Designing a minibinder against an Enterobacterales alpha/beta hydrolase

The starting design is a helical minibinder of 86 residues, modelled against a largely helical, hydrophobic patch on an alpha/beta hydrolase from Enterobacterales.

Target sequence: MTKFCLQTAFITGRSRPGNVALSPMQRIFIESLSTIGPVTVNFPWTPQPEPFMTTGLLRASVNNTLEYLNSRRPAFVQRYREAAIELLEAAEHTLLLSGSCGLELFNNLQLPMSLMPRVSIFAYGPVARRRPDCRHLLVQGQQDLISRFWFSQADESIACGHMDYLQCSELVTLCKGFINKIHERNG

Starting design: LENLTPSEERALAAITEALTLYFRNLGLSPERARRAGREFGELLFENPEDAGFLEFIFSYLLRRMGASRENIARLHELFRIFRRLR

Predicted structure:
Amino acid sequence: MTKFCLQTAFITGRSRPGNVALSPMQRIFIESLSTIGPVTVNFPWTPQPEPFMTTGLLRASVNNTLEYLNSRRPAFVQRYREAAIELLEAAEHTLLLSGSCGLELFNNLQLPMSLMPRVSIFAYGPVARRRPDCRHLLVQGQQDLISRFWFSQADESIACGHMDYLQCSELVTLCKGFINKIHERNG
Amino acid sequence: LENLTPSEERALAAITEALTLYFRNLGLSPERARRAGREFGELLFENPEDAGFLEFIFSYLLRRMGASRENIARLHELFRIFRRLR
């Protein structure tokens, strides 16, 4: 029995404009999933000069909130939709790991509905106006008041706050379970 | 932003200046504060329905950063002014 190649990639807000480097914790998380060929950069998945750079909470929060709001503008679609289509078309199936406003970014890309069967979203601490049109799992921390502003109900609940998901061992367990279900449906 | 009335232009300018000053007081550099103030001001005018969420998320983040009660009160006053101008 041959498993198909599952592409995995992050889609989250960026703490520094234009910087797509994964944080050490994001890299550890995606590598722990043991998929073949994880994407080593964040949305919009363009090549990046190497270093992840730590950004203070204030700057990161301002930048993430601006990204959330800017994703509503037509220029966002013009700039990012084709790169997203190229990413998704390069693989049989893609699991998007969405943190915080990443789900809103995904929803605002306005991707063709024909691609939705090829995408699954594992969303932790989701900040978005709606659920996505593809298969997904929403995981919400019990102390995450930010995510609860938009989602009163999630698919799974774990004991963490909005900034603590990647430190929570239950998150990786839930993501592996979701991956197993993706393989069962598509295999 | 196009097609603003003179009153709307004055309101946008006032909110942008208030946001710029607020971000300066929070520790952003002058250049970053001006950029953030302008961008937030424009985006709030385009998406006034997000004012409640933005007020909530910033108050939450400021508390996590240890901001004083006074700085949090200033945030709420800023959004009260925005709603009055809109």
């Amino acid at each position: 029995m041959t498993k198909f190649c599952l592409q995995t990639a992050f889609i989250t807000g960026r703490s520094r404009p234009g910087n797509v480097a994964l944080s050490p914790m994001q890299r550890i998380f995606i590598e722990s999933l043991s998929t073949i060929g994880p994407v080593t950069v964040n949305f919009p998945w363009t090549p990046q000069p190497e270093p992840f750079m730590t950004t203070g909470l204030l700057r990161a929060s301002v930048n993430n909130t601006l990204e959330y709001l800017n994703s509503r503008r037509p220029a966002f679609v013009q700039r990012y939709r084709e790169a997203a289509i190229e990413l998704l078309e390069a693989a049989e199936h893609t699991l998007l790991l969405s943190g915080s406003c990443g789900l809103e970014l995904f929803n605002n890309l306005q991707l063709p509905m024909s691609l939705m069967p090829r995408v699954s979203i594992f969303a932790y601490g989701p900040v978005a106006r709606r659920r996505p049109d593809c298969r997904h799992l929403l995981v919400q921390g019990q102390q995450d008041l930010i995510s609860r502003f938009w989602f009163s109900q999630a698919d799974e609940s774990i004991a963490c706050g909005h900034m603590d998901y990647l430190q929570c061992s239950e998150l990786v367990t839930l993501c592996k379970g979701f991956i197993n279900k993706i393989h069962e449906r598509n295999g | 932003l196009e097609n603003l009335t003179p009153s709307e232009e004055r309101a946008l300018a006032a909110i942008t200046e208030a946001l710029t000053l607020y971000f300066r007081n929070l520790g952003l550099s002058p250049e970053r504060a001006r950029r953030a103030g302008r961008e937030f001001g424009e985006l709030l005018f385009e998406n006034p329905e997000d004012a409640g969420f933005l007020e909530f998320i910033f108050s939450y983040l400021l508390r996590r950063m240890g901001a004083s009660r006074e700085n949090i009160a200033r945030l709420h006053e800023l959004f009260r002014i925005f709603r009055r101008l809109r």

From the binder's second helix, F40 and L43 cover the surface around target L69, while E42 and E46 pair with target R73. In the third helix, D50 forms a salt bridge with target R72, F53 nestles among target Y68, V127, I146, F149 and W150, and F56 lies alongside. All structures, and all verdicts on whether binding rises, falls or holds, come from computation rather than measurement.

Each candidate is made from and compared with the template, the best design so far. Residues belong to the binder unless marked as the target's.

1. Problem: What do L43Y and F58Y do to the starting design? Solution: Predicted binding is greatly reduced. In the template, L43 rests against target L69, N70 and R73, and F58 against target V62 and T65. The candidate cannot be placed reliably, so crowding or a buried hydroxyl is only a possible cause.

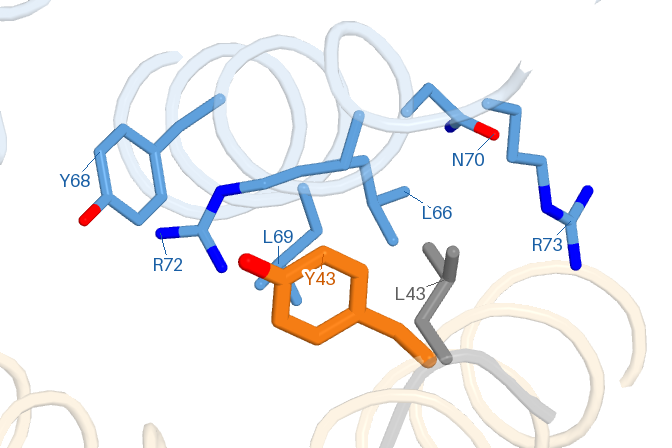
L43Y is laid onto the template's pose, with the old side chain gray, the new one orange and target residues, including L69, N70 and R73, blue. The close-ups each come from a single predicted structure, whose polar contacts are dashed; the text follows the consensus of the predictions, so the two can differ.

2. Problem: How does a candidate with D50I and R64K fare? Solution: It is a much poorer predicted binder, with no dependable pose. Isoleucine cannot reproduce the salt bridge from D50 to target R72. That seems a likelier cause than the conservative mutation at R64, which only grazes target M163.

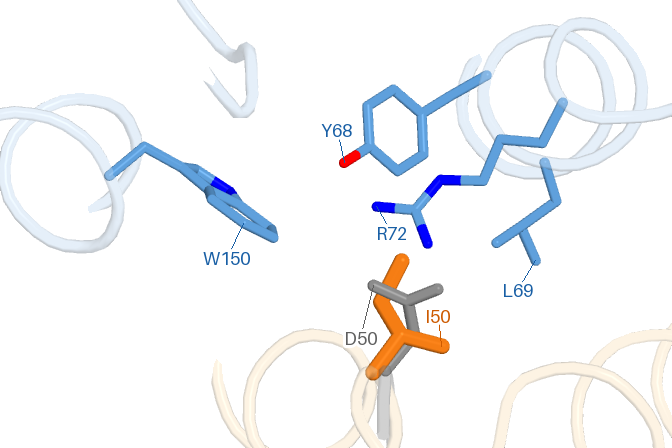
D50I is shown beside target Y68, L69 and R72.

3. Problem: What follows from E39L with D50Y? Solution: The pair is computed to be strongly unfavorable. E39 originally leans on target L66, and D50 on target L69 while pairing with target R72. The new arrangement is uncertain, but losing the charge at position 50 may again matter.

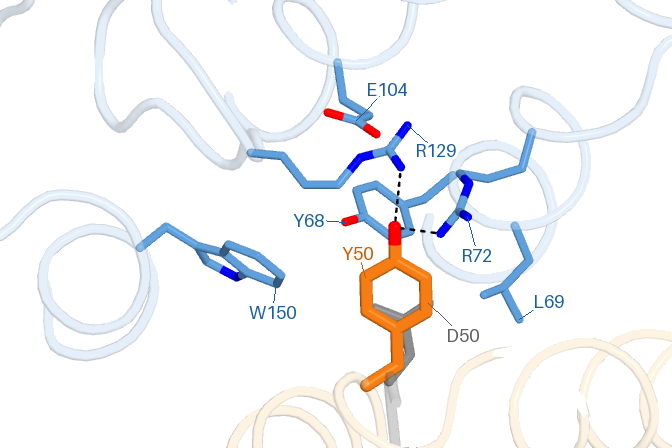
D50Y appears with target Y68, R72, R129 and W150.

4. Problem: What is the effect of L28F and Y60V? Solution: Predicted binding is reduced. The loop residue L28, which touches target L58, grows larger, while Y60 gives up the ring that meets target L145 and I146. No trustworthy pose emerges to show which matters.

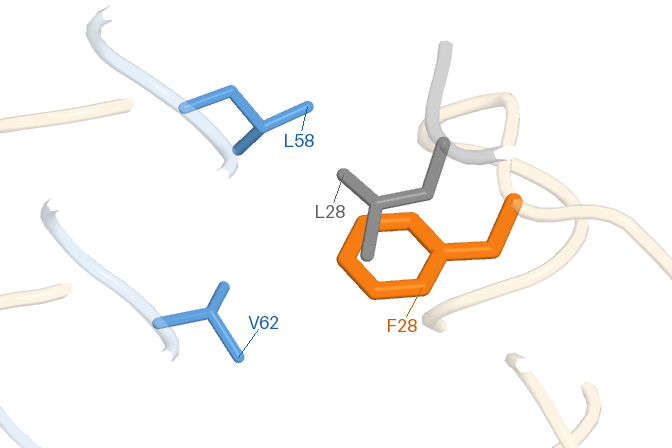
L28F is drawn near target L58 and V62.

5. Problem: Suppose the mutations are D50N and F56R? Solution: Predicted binding falls sharply, and the binder's placement is unresolved. Asparagine keeps the shape of D50 but lacks its charge for target R72. Arginine puts a charge where F56 meets hydrophobic target L145, I146 and F149. Either could be costly.

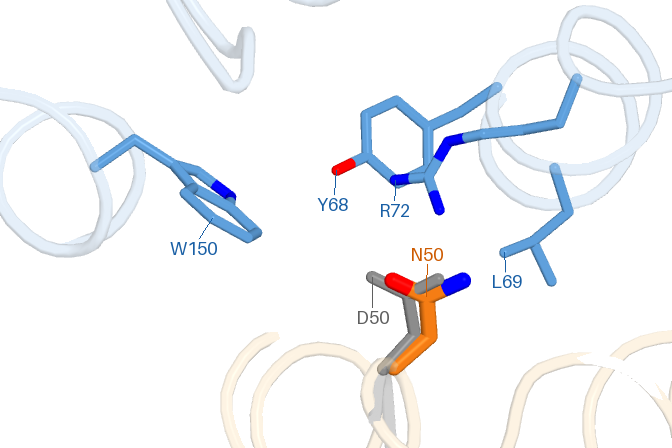
D50N is overlaid on the template's pose near target L69 and R72.

6. Problem: What happens with F40Y and L43I? Solution: Predicted binding is greatly improved, and this candidate becomes the template. Y40 keeps the contacts of F40 with target L66 and L69, leaves target V62 and T65, and hydrogen-bonds to target N70. I43 retains target L69 and R73 while trading target N70 for R72. The binder shifts, bringing E49 to target R129 and taking R32 away from the like-charged target R59. Tyrosine plausibly suits this border between hydrophobic and polar surface, though neither mutation is tested alone.

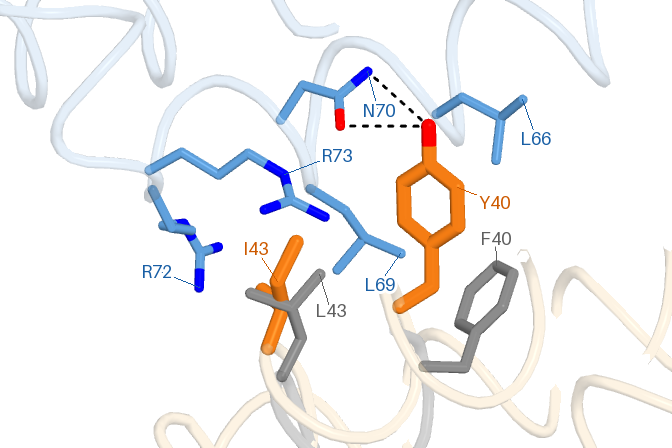
F40Y and L43I are shown with target L66, L69, N70, R72 and R73, the old binder laid onto the new pose.

7. Problem: How does this template respond to I43V and F53L? Solution: The result is a far poorer predicted binder. V43 keeps the same partners as I43, but L53 no longer reaches target V127 and I146, and I57 also loses target I146. This suggests that leucine underfills the space the ring occupies.

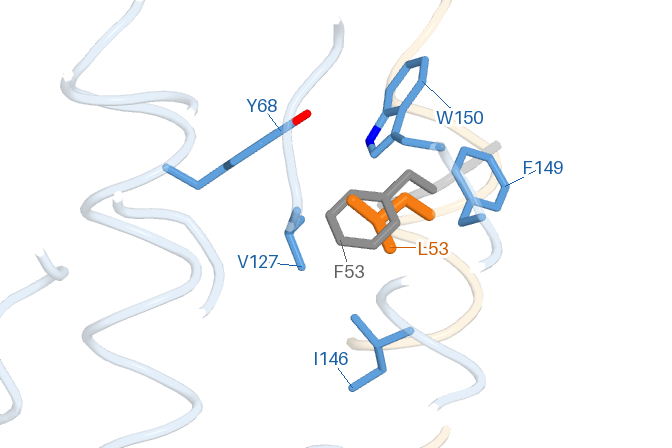
F53L is seen among target Y68, V127, I146, F149 and W150.

8. Problem: What comes of L26Y with Y60R? Solution: Predicted binding is improved, and both mutations are carried forward. Y26 meets target V62, as L26 does. Y60 has no persistent contact in the shifted pose, and R60 merely brushes target L145 and I146. Elsewhere, L54 gains target Y68. These modest differences do not clearly explain the gain.

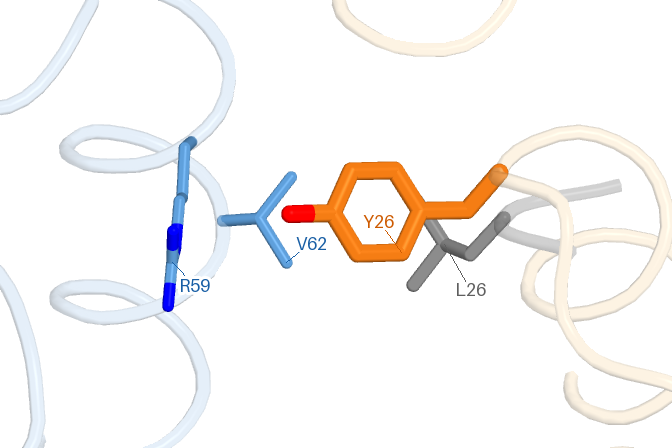
L26Y is pictured with target R59 and V62.

9. Problem: Where do N47Y and F53E lead? Solution: They are computed to be highly unfavorable, leaving no reliable pose. In the template, N47 hydrogen-bonds to target R72 from a loop, and F53 occupies the pocket by target F149 and W150. Burying a carboxylate there would probably be expensive, and losing the loop's bond may add to the cost.

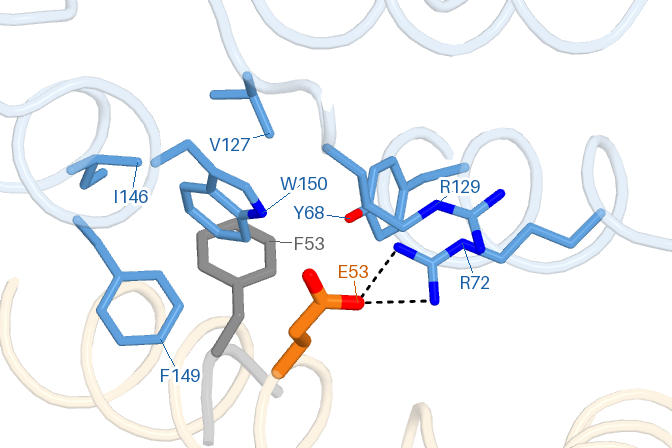
F53E is shown amid target Y68, V127, I146, F149 and W150.

10. Problem: What about I43D together with F53Y? Solution: Predicted binding drops steeply. D43 forms a salt bridge with target R73 but abandons target L69 and R72, while E39 loses its own bridge to target R73. Y53 keeps the neighbors of F53 except target I146. The new ion pair appears only to replace an existing one, at the expense of packing.

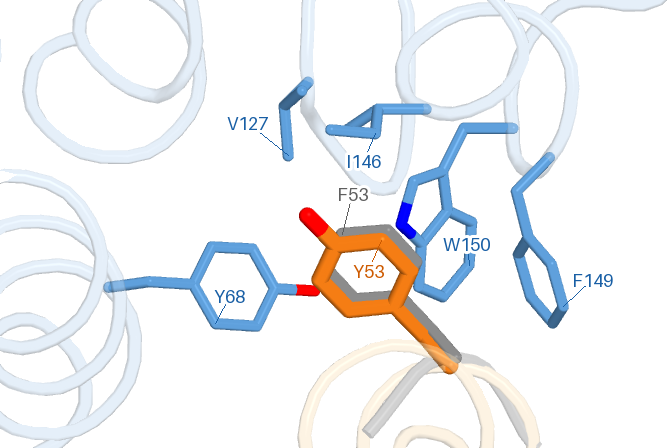
F53Y appears beside target Y68, I146, F149 and W150.

11. Problem: How do F56I and I57R affect the design? Solution: They make it a much poorer predicted binder. I56 loses the hold of F56 on target L145, I146 and F149, and R57 only skims target T65 and I146, where I57 sits snugly. Both mutations seem to loosen the cover over this hydrophobic patch.

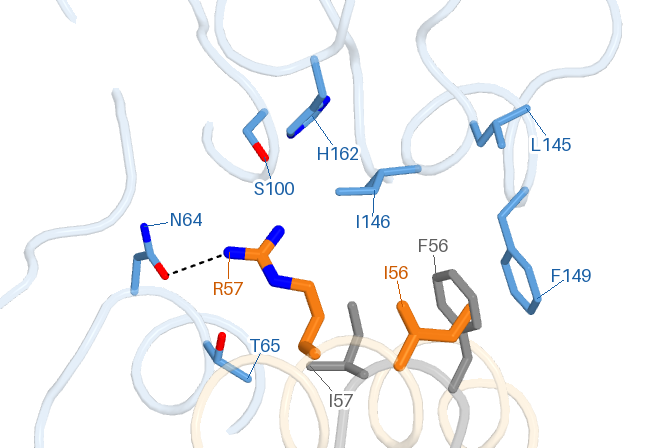
I57R and F56I are drawn with target T65, L145, I146 and F149.

12. Problem: What results from I43L and L61A? Solution: Predicted binding is strongly reduced. L43 lets go of target R72. Where L61 presses on target S61 and V62, the short A61 hardly reaches target L58 and V62. Y40 also loses target L69, and F53 target Y68, and new contacts elsewhere apparently do not compensate.

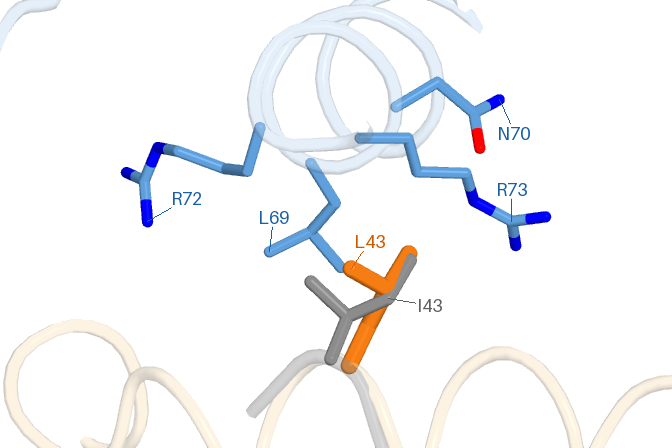
I43L is shown next to target L69, R72 and R73.

13. Problem: How does a candidate carrying Y40H and L54Y compare? Solution: It is computed to be far less favorable. H40 still hydrogen-bonds to target N70 but no longer packs against it. Y54 keeps target Y68 and L69 and adds hydrogen bonds to the backbone of target T65 and L69. However, E39 loses its bridge to target R73 and D50 its bond to target Y68, so the new bonds may come at the price of established ones.

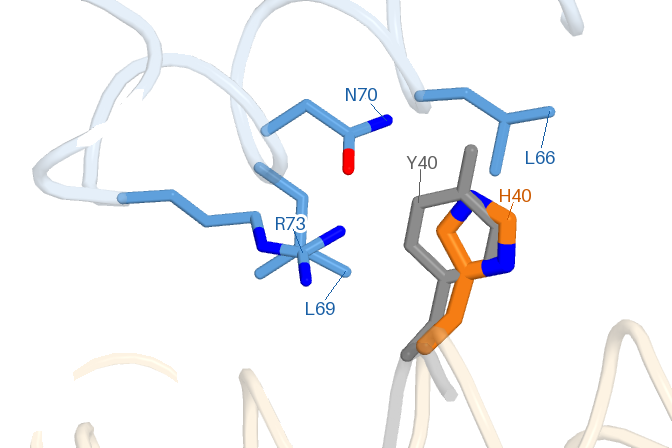
Y40H is seen with target L66, L69 and N70.

14. Problem: What do I57F and R60T bring? Solution: Predicted binding is much reduced. F57 adds target S61 to the partners of I57, while T60 lacks even the light touch of R60. L54, F56 and L61 lose target Y68, I146 and V62 respectively, hinting that the larger ring displaces its neighbors.

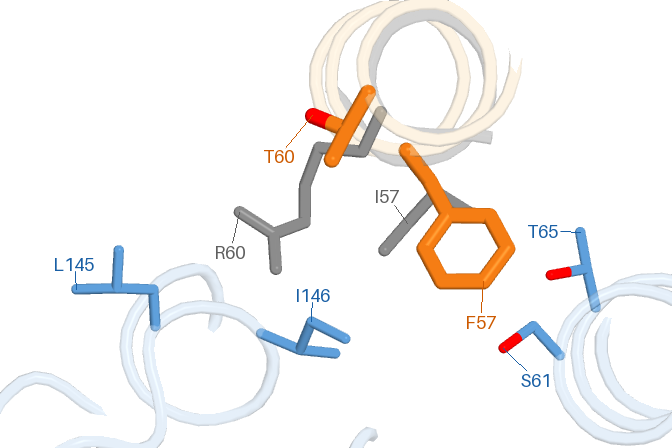
I57F and R60T appear with target S61, T65, L145 and I146.

15. Problem: What if G37A accompanies I43L? Solution: The candidate is a far poorer predicted binder. Position 37 makes no lasting target contact either way. L43 swaps target R72 for N70, and E39 stops packing against target R73. With candidate 12, this suggests a preference for isoleucine, although alanine could also disturb the binder's own fold.

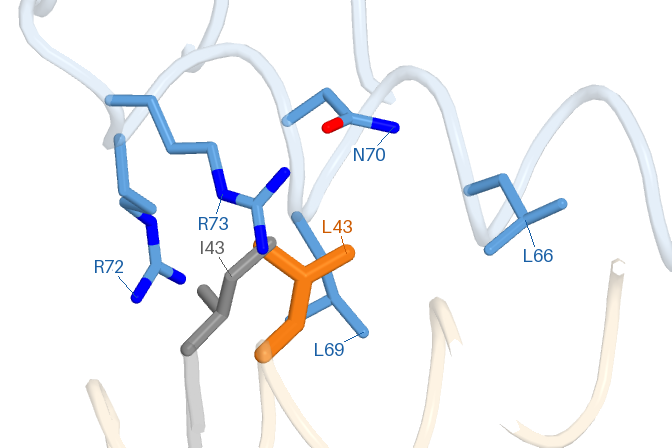
I43L is pictured near target L69, N70, R72 and R73.

16. Problem: How do L1M and T5S play out? Solution: Predicted binding is essentially unchanged, and the template stays. Both positions lie in the N-terminal loop and have no stable contact with the target before or after.

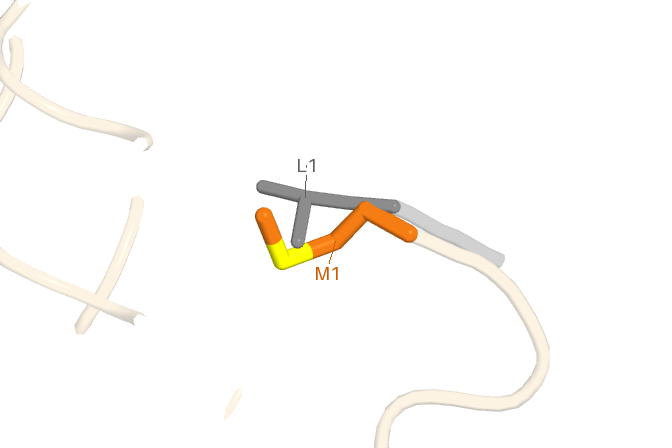
L1M is shown with no target residue close enough to draw.

17. Problem: What is the outcome of F53I with F56I? Solution: Predicted binding is greatly reduced, with no credible pose. The template's rings share target I146 and F149, and F53 also reaches target Y68, V127 and W150. Isoleucine is hydrophobic too, but probably lacks the reach and flat face this aromatic surface favors.

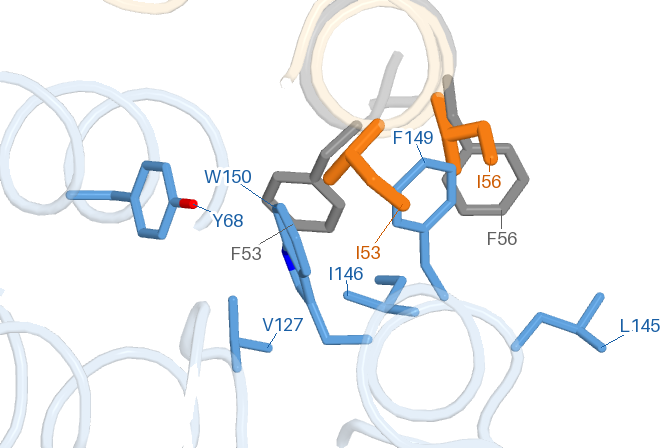
F53I and F56I are laid onto the template's pose by target Y68, I146, F149 and W150.

The best design overall is candidate 8, which carries L26Y, F40Y, L43I and Y60R. It is a far better predicted binder than the start, with a confidently modelled interface.

Final design: LENLTPSEERALAAITEALTLYFRNYGLSPERARRAGREYGEILFENPEDAGFLEFIFSRLLRRMGASRENIARLHELFRIFRRLR

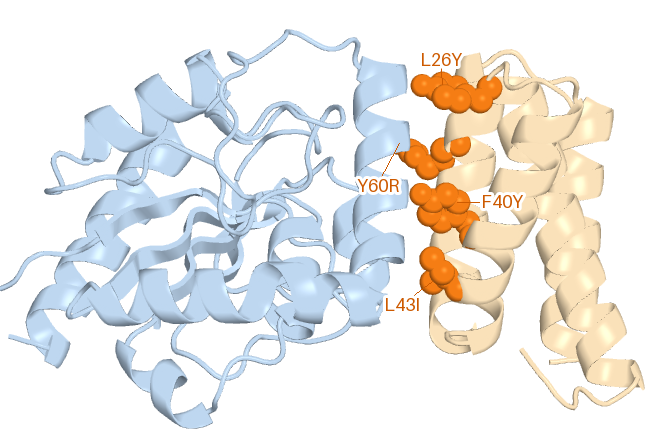
The whole final complex shows the target in pale blue and the binder in pale orange, with side chains that differ from the start as orange spheres.

Because the mutations come in pairs, what this target wants at any one position is an inference. The predictions favor phenylalanines at 53 and 56 against target I146 and F149, flanked by aliphatic L54, I57 and L61. In the second helix, they favor tyrosine at 40, which both packs and hydrogen-bonds to target N70, together with isoleucine at 43. Y26 and R60 are favored as a pair, for unclear reasons. Around this core, acidic E39, E49 and D50 meet target R73, R129 and R72 respectively, and N47 also bonds to target R72.

The predictions argue against putting charges into the hydrophobic core, replacing either central phenylalanine, shortening L61 or removing the charge at 50. They also discourage larger rings at 54 and 57, where added contacts coincide with losses elsewhere in the interface.